How can an antibody grip a surface where charged, aromatic and hydrogen-bonding groups lie side by side? The site here, built from strands, helices and loops of a halobacterial output domain-containing protein, poses that problem: any polar group that gives up water needs a replacement partner.

Target sequence: MTRTDLLTEVVKAVAAADGVEPSAVEPLHEYIDPEVLYRLDGVENDTEWRFTFRYGTHYVTISHDSRVVVDGDFHRSERSA

Starting antibody Fv: VH: EVQLVESGGGLVQPGGSLRLSCAASGLTVSKSEMRWVRQAPGKGLEWVSLINSRGSTYYADSVKGRFIISRHNSKNILYLQMNSLRAEDTAVYFCARGGGTTIRAVWGQGTAVTVSA VL: DIQLTQSPSFLSASVGDRVTITCRASQGINKFLAWYQQKPGRAPKLLIYAAKNLQSGVPSRFSGSGSGTVFTLTISSLQPEDFATYYCQQDSGMPITFGQGTKLEIK

This is the structural model for those sequences.
Amino acid sequence: MTRTDLLTEVVKAVAAADGVEPSAVEPLHEYIDPEVLYRLDGVENDTEWRFTFRYGTHYVTISHDSRVVVDGDFHRSERSA
Amino acid sequence: EVQLVESGGGLVQPGGSLRLSCAASGLTVSKSEMRWVRQAPGKGLEWVSLINSRGSTYYADSVKGRFIISRHNSKNILYLQMNSLRAEDTAVYFCARGGGTTIRAVWGQGTAVTVSA
Amino acid sequence: DIQLTQSPSFLSASVGDRVTITCRASQGINKFLAWYQQKPGRAPKLLIYAAKNLQSGVPSRFSGSGSGTVFTLTISSLQPEDFATYYCQQDSGMPITFGQGTKLEIK
């Protein structure tokens, strides 16, 4: 997953959880330095990792296998989205 | 104005269970991020669990699978069900409203739990 | 896990002194840091939230600064009632963590 894809997937997952368009979600940088997410996304795929952070009123979990979980709900981008 | 009052602590044998309660006034538990934090005698603060405003729950690794955080929305009460208690669970347990941003954190007075044979 | 390391762990100072306590996070936590004061036998009391904001009812001699990974709590003129243990806490990432504490004693 590229760095742009990870940030986009996080925003989409939070938008889906709130039932809003991605453009209506609060800016990610207000909650976490995007560089933290970029470093995690750049880790070799054979290294397991998981990171949970605050985004608005949600807790978002991302992991090495490209899963994005919002408040315990699994969210994954669709190919055409 | 805002108050959190814990209850349900006491002496319990290892392997036993207790349910802690936290009665809230001046805030709405179901619309808040609520936390349990404990402090063993002479030790620092340790986060135990939280339930966010959407009902999702999170646990420290040390209590995962043994403790269950829950709430009763109409009674405005937060609960911590503690099962399979161990000596290392001995602590004062605090109920708190989280809010490391613009929301004021509020803490209860704590309730003591002692796990001893 | 996000580790918070406070320095110093123990501090002895005189009334009227300026005291600074530092909290270092093992990764960026933005502004999601709080400072607490705890006196023996009591619940923690919020002093500073979101790194820099003074909680209502807390004396103006307390201030917070920093963002990202390094944060400070400053007491500009130490008073006898400031004898306590001070904790930093982050809730940027899970698990929520506290610093190990700084015990402040009055000489």

All structures and binding effects are computed, not measured, and may be mistaken. Numbering runs sequentially along each chain, and each mutant is compared with the parent, the best design so far.

## Mutant 1

What follows from heavy-chain S53I+Y58R with light-chain N30K+D91I? The mutant scores below the parent, with no reliable placement on the target.

Light-chain Asp91 forms a salt bridge with target Arg54, which isoleucine cannot do. Heavy-chain Tyr58 rests against target Tyr59, and light-chain Asn30 hydrogen-bonds to the target His29 backbone; heavy-chain Ser53 has no steady partner. The lost charge is a plausible cause, but no substitution is isolated.

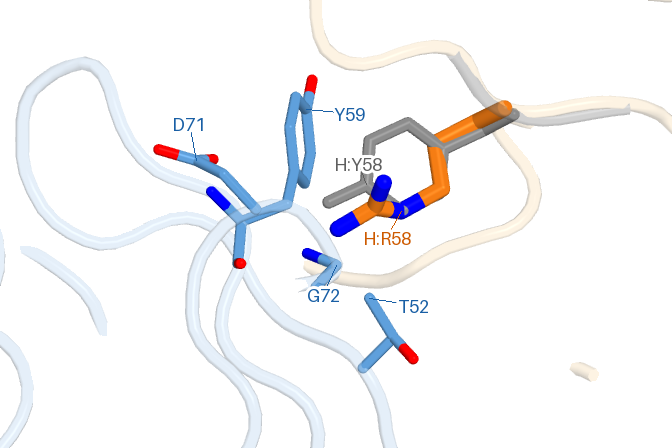
Heavy-chain Y58R overlaid on the parent pose near target Tyr59 and Asp71, with the old side chain gray, the new orange and the target blue. Dashes in these pictures mark polar contacts in a single prediction; the text counts only contacts that most of the models share.

## Mutant 2

How does heavy-chain E33Y+S56N fare? It is predicted to bind more weakly, and its position is uncertain.

In CDR-H1, Glu33 pairs with target Arg54 and hydrogen-bonds to target Tyr59. Tyrosine removes that charge and adds bulk. Asparagine may also fit less well than Ser56 against the target Asp71 backbone.

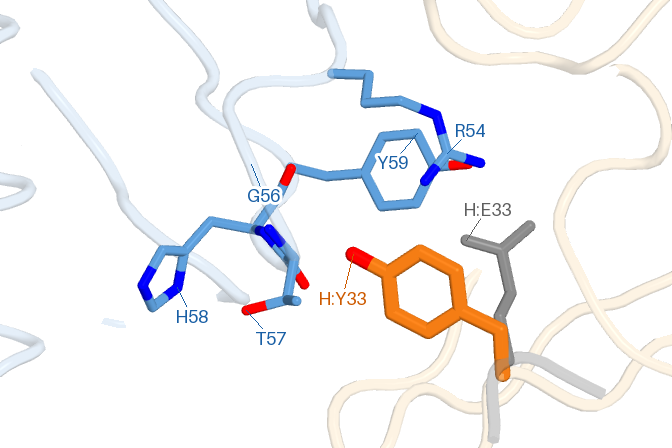
Heavy-chain E33Y overlaid near target Arg54 and Tyr59.

## Mutant 3

What does heavy-chain L50Y+Y58R do? The modelled interaction gets weaker, with no settled arrangement.

Both original CDR-H2 side chains lie against target Tyr59. Enlarging one and charging the other probably disturbs the ring's largely nonpolar surroundings.

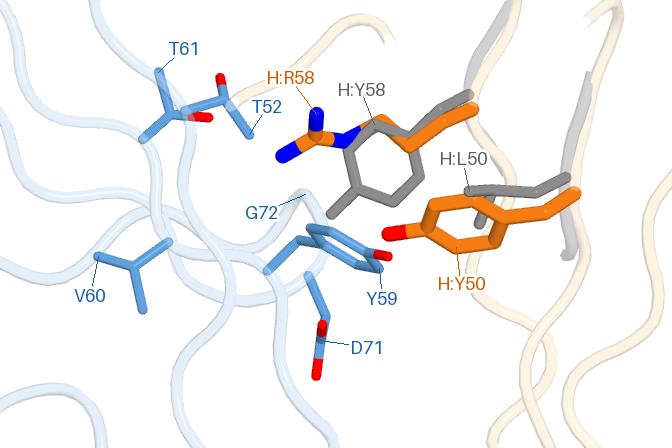
Heavy-chain L50Y+Y58R overlaid near target Tyr59 and Asp71.

## Mutant 4

And heavy-chain Y58R with light-chain S92I? By the model, this mutant is less likely to bind, and its docking is unresolved.

Light-chain Ser92 in CDR-L3 makes a backbone-to-backbone hydrogen bond with target Arg54, which a branched side chain might strain. Heavy-chain Y58R again removes a ring beside target Tyr59, although it never appears alone.

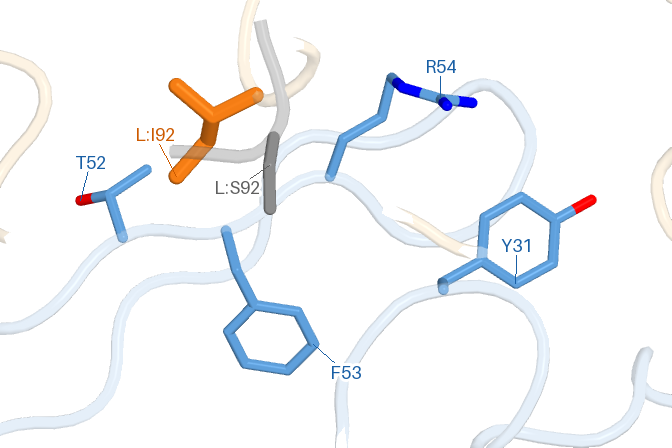
Light-chain S92I near target Tyr31 and Arg54.

## Mutant 5

What comes of heavy-chain R54G+S56G with light-chain N30R+D91A? The set is predicted to be damaging, leaving no trustworthy complex.

It removes the salt bridges from heavy-chain Arg54 to target Asp18 and from light-chain Asp91 to target Arg54. It also replaces the side chains that hydrogen-bond to the target backbone at Asp71 and His29. Any of these changes could matter.

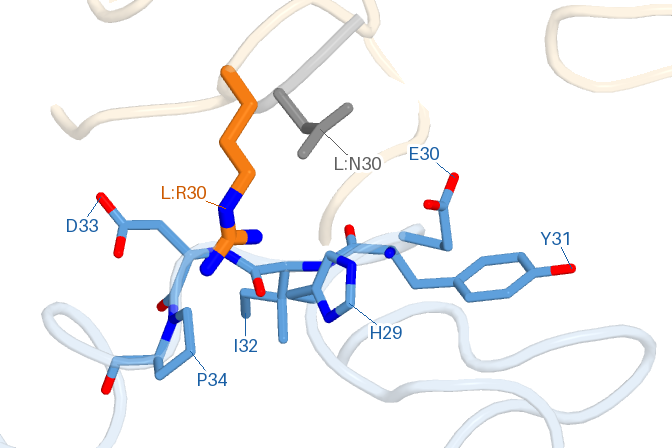
Light-chain N30R overlaid near target His29, Glu30 and Tyr31.

## Mutant 6

What happens with heavy-chain L50G and light-chain F32A? The mutant scores below the parent and cannot be placed with confidence.

Heavy-chain Leu50 covers part of target Tyr59, while light-chain Phe32 in CDR-L1 lies against target Tyr31 and Arg54. Truncating both presumably sacrifices buried surface.

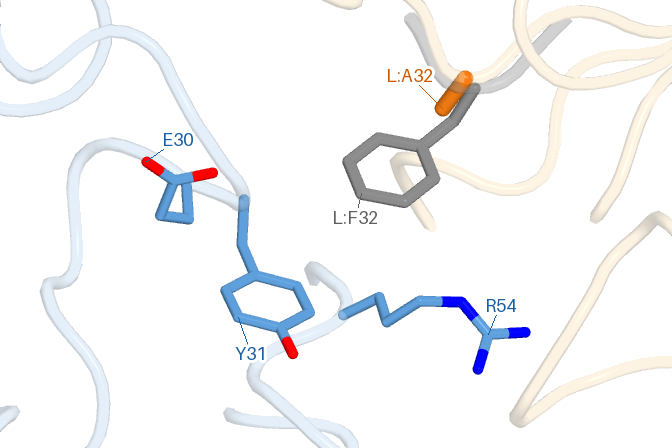
Light-chain F32A overlaid near target Tyr31 and Arg54.

## Mutant 7

How do heavy-chain E33Q+R104F and light-chain G93S+M94I perform together? Predicted binding is weaker, and the geometry is doubtful.

Glutamine keeps the shape of heavy-chain Glu33 but not its charge facing target Arg54. Isoleucine branches near the backbone, where light-chain Met94 hydrogen-bonds to target Thr52. Either could hurt. Light-chain Gly93 only grazes the target, and heavy-chain Arg104 has no lasting contact.

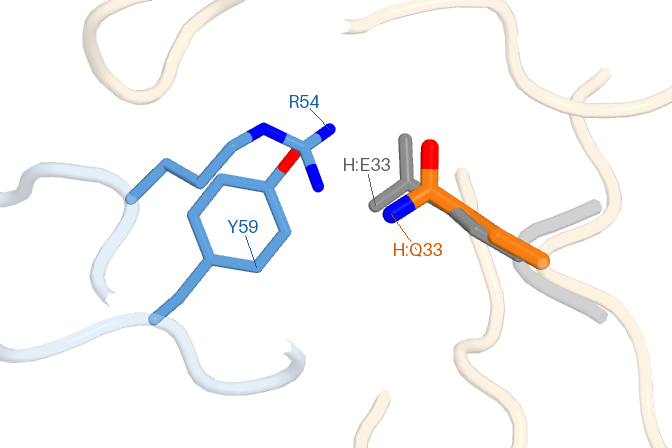
Heavy-chain E33Q overlaid near target Arg54 and Tyr59.

## Mutant 8

What is the effect of heavy-chain L50I+N52R? The modelled interaction weakens, and no clear binding mode emerges.

Asn52 hydrogen-bonds to target Asp71. Arginine complements that acid on paper, but may be too long here. Isoleucine also reshapes the surface that Leu50 offers target Tyr59.

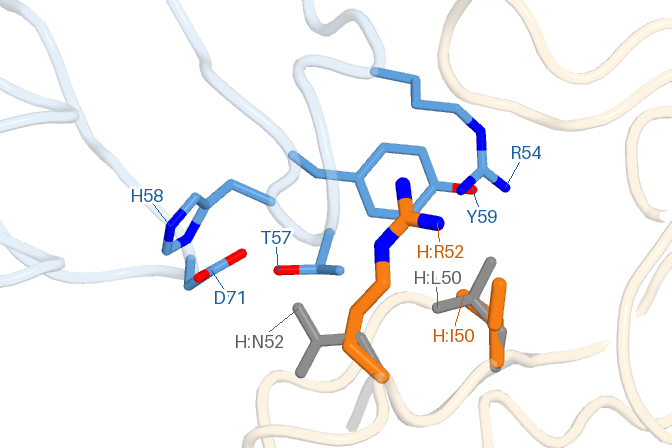
Heavy-chain L50I+N52R overlaid near target Tyr59 and Asp71.

## Mutant 9

Where does heavy-chain E33I with light-chain M94V land? It scores below the parent, without a dependable orientation.

Isoleucine can make neither of heavy-chain Glu33's polar bonds, to target Arg54 and Tyr59. Valine is shorter than light-chain Met94 and may cover target Thr52 and Tyr59 less well.

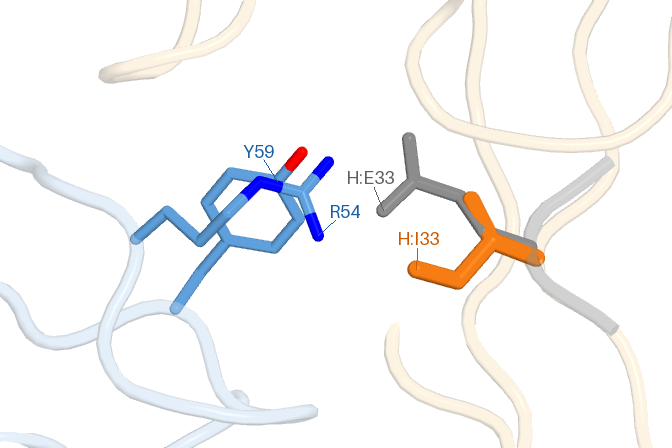
Heavy-chain E33I overlaid near target Arg54 and Tyr59.

## Mutant 10

What about heavy-chain S56I with light-chain S92P? The model finds binding less likely and the placement ambiguous.

Isoleucine lacks the hydroxyl that heavy-chain Ser56 offers the target Asp71 backbone. Proline has no amide hydrogen and restricts the loop, so it could disrupt light-chain Ser92's backbone pairing with target Arg54.

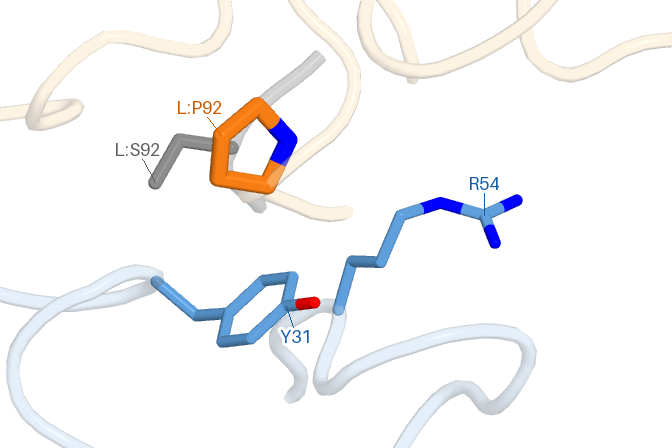
Light-chain S92P near target Tyr31 and Arg54.

## Mutant 11

What results from light-chain D91E+M94L? The mutant is predicted to bind more tightly and becomes the parent.

Glu91 keeps the salt bridge and backbone hydrogen bond to target Arg54. Leu94 keeps the backbone pairing with target Thr52 and still lies against Thr52 and Tyr59. These unchanged contacts do not explain the gain. Leucine, less flexible than methionine and branched farther out than isoleucine or valine, may simply fit better.

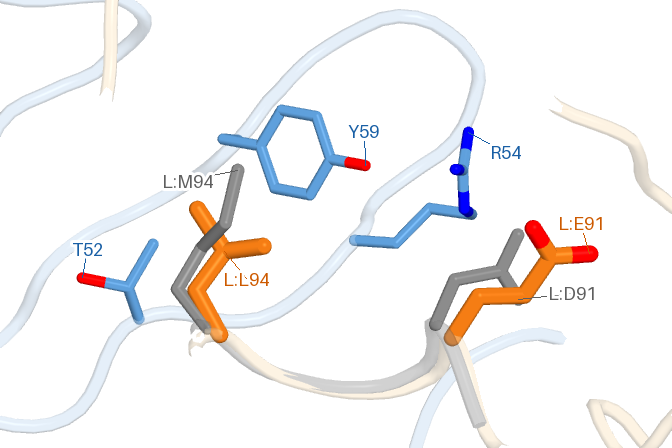
Light-chain D91E+M94L near target Thr52, Arg54 and Tyr59.

## Mutant 12

How does heavy-chain S56Q with light-chain N30S compare? It scores far below the parent, and the complex is poorly defined.

Both original residues hydrogen-bond to target backbone, heavy-chain Ser56 at Asp71 and light-chain Asn30 at His29. The replacements remain polar, but one is longer and the other shorter, so their reach may no longer match.

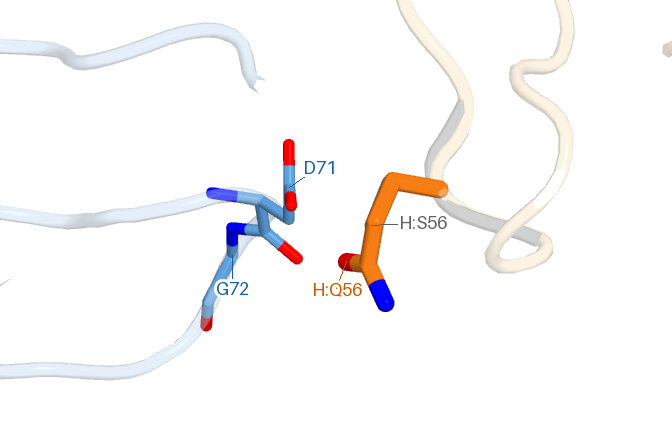
Heavy-chain S56Q overlaid near target Asp71 and Gly72.

## Mutant 13

What do heavy-chain E33W+N52K and light-chain Q27V+F32N bring? They are predicted to be severely damaging, with no convincing fit.

Heavy-chain Glu33 and Asn52 both touch target Tyr59, and larger residues may crowd it while giving up the existing bonds to Arg54, Tyr59 and Asp71. The light-chain substitutions shrink Gln27, which meets target Val36 and Phe51, and remove the Phe32 ring from target Tyr31.

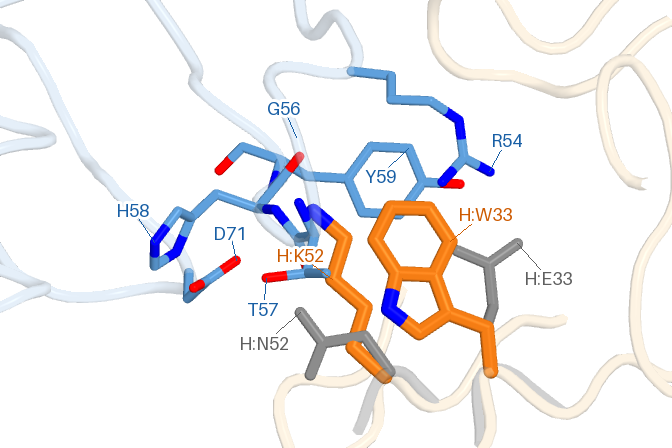
Heavy-chain E33W+N52K overlaid near target Arg54, Tyr59 and Asp71.

## Mutant 14

What does heavy-chain N52T+Y58F yield? The modelled interaction gets stronger, and both substitutions are carried forward.

Heavy-chain Thr52 stays against target Tyr59 but loses asparagine's hydrogen bond to Asp71, so that bond appears dispensable. Phe58 retains the Tyr59 contact and now also touches target Asp71 and Gly72. A compact residue and a ring without a hydroxyl may allow closer packing, though their contributions cannot be separated.

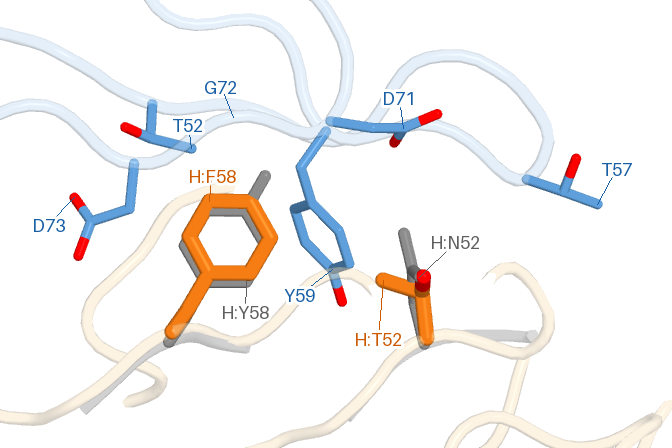
Heavy-chain N52T+Y58F near target Tyr59, Asp71 and Gly72.

## Mutant 15

How does light-chain G28E+G93P turn out? Binding is predicted to be much weaker, with the antibody's position left in doubt.

Gly28 only brushes target Val36, and Gly93 does likewise at target Thr52 and Phe53, so lost contacts explain little. Glutamate may sit badly beside valine, or proline may distort the CDR-L3 stretch that pairs with the target strand.

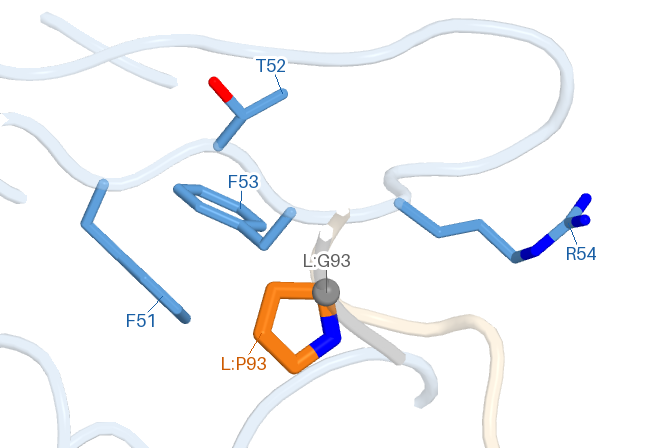
Light-chain G93P overlaid near target Thr52 and Phe53.

## Mutant 16

What follows from heavy-chain G100S+T101V with light-chain E91D+G93I? The combination is predicted to be advantageous and is kept.

Light-chain Ile93 gains contact with target Phe51, a suitable partner for a hydrocarbon side chain, while light-chain Gln27 loses it. Light-chain Asp91 returns with the same bonds to target Arg54, suggesting that either acid serves. The heavy-chain substitutions, in CDR-H3, have no steady target contact before or after.

Elsewhere, heavy-chain Ile51 meets target His75, and heavy-chain Gly55 and Thr57 form backbone hydrogen bonds with target His75 and Asp73, respectively. The gain may reflect this broader adjustment and cannot be assigned to one substitution.

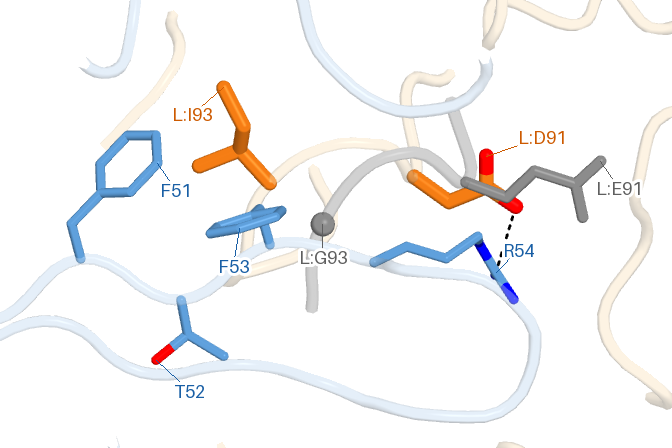
Light-chain E91D+G93I near target Phe51 and Arg54.

## What the predictions favor

Mutant 16 is the best design, carrying heavy-chain N52T+Y58F+G100S+T101V and light-chain G93I+M94L. It scores far above the starting antibody, although its modelled interface is only moderately confident.

Final sequence: VH: EVQLVESGGGLVQPGGSLRLSCAASGLTVSKSEMRWVRQAPGKGLEWVSLITSRGSTFYADSVKGRFIISRHNSKNILYLQMNSLRAEDTAVYFCARGGSVTIRAVWGQGTAVTVSA VL: DIQLTQSPSFLSASVGDRVTITCRASQGINKFLAWYQQKPGRAPKLLIYAAKNLQSGVPSRFSGSGSGTVFTLTISSLQPEDFATYYCQQDSILPITFGQGTKLEIK

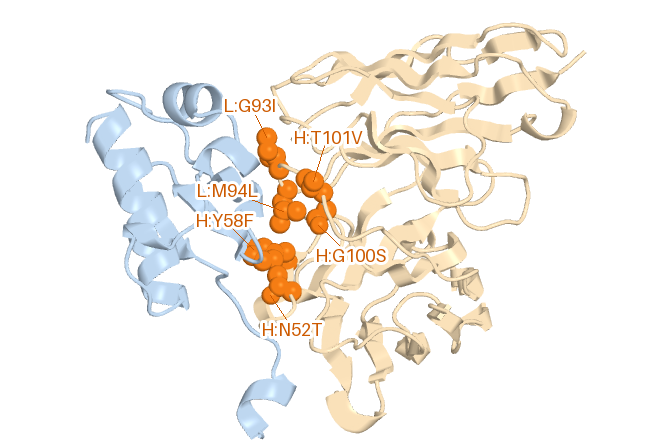
The final complex, with the target pale blue, the antibody pale orange and side chains that differ from the start as orange spheres.

The predictions favor surrounding target Tyr59 with leucine at heavy-chain 50 and light-chain 94, compact threonine at heavy-chain 52 and phenylalanine at heavy-chain 58. Heavy-chain Glu33 supplies its hydrogen bond, though the Glu33 salt bridge is absent from the final model. Light-chain Phe32 and Ile93 provide nonpolar partners for target Tyr31 and Phe51.

The favored charges are an acid at light-chain 91 for target Arg54, and arginines at heavy-chain 54 and 71 for target Asp18 and Glu78. Backbone pairing runs through light-chain 92 and 94 and heavy-chain 55 and 57, with heavy-chain Ser56 and light-chain Asn30 best retained.

The predictions discourage proline at light-chain 92 or 93, long cations at heavy-chain 52 or 58, loss of the interface acids and truncation of the packing side chains. Because every mutant combines substitutions, these single-position preferences remain inferences.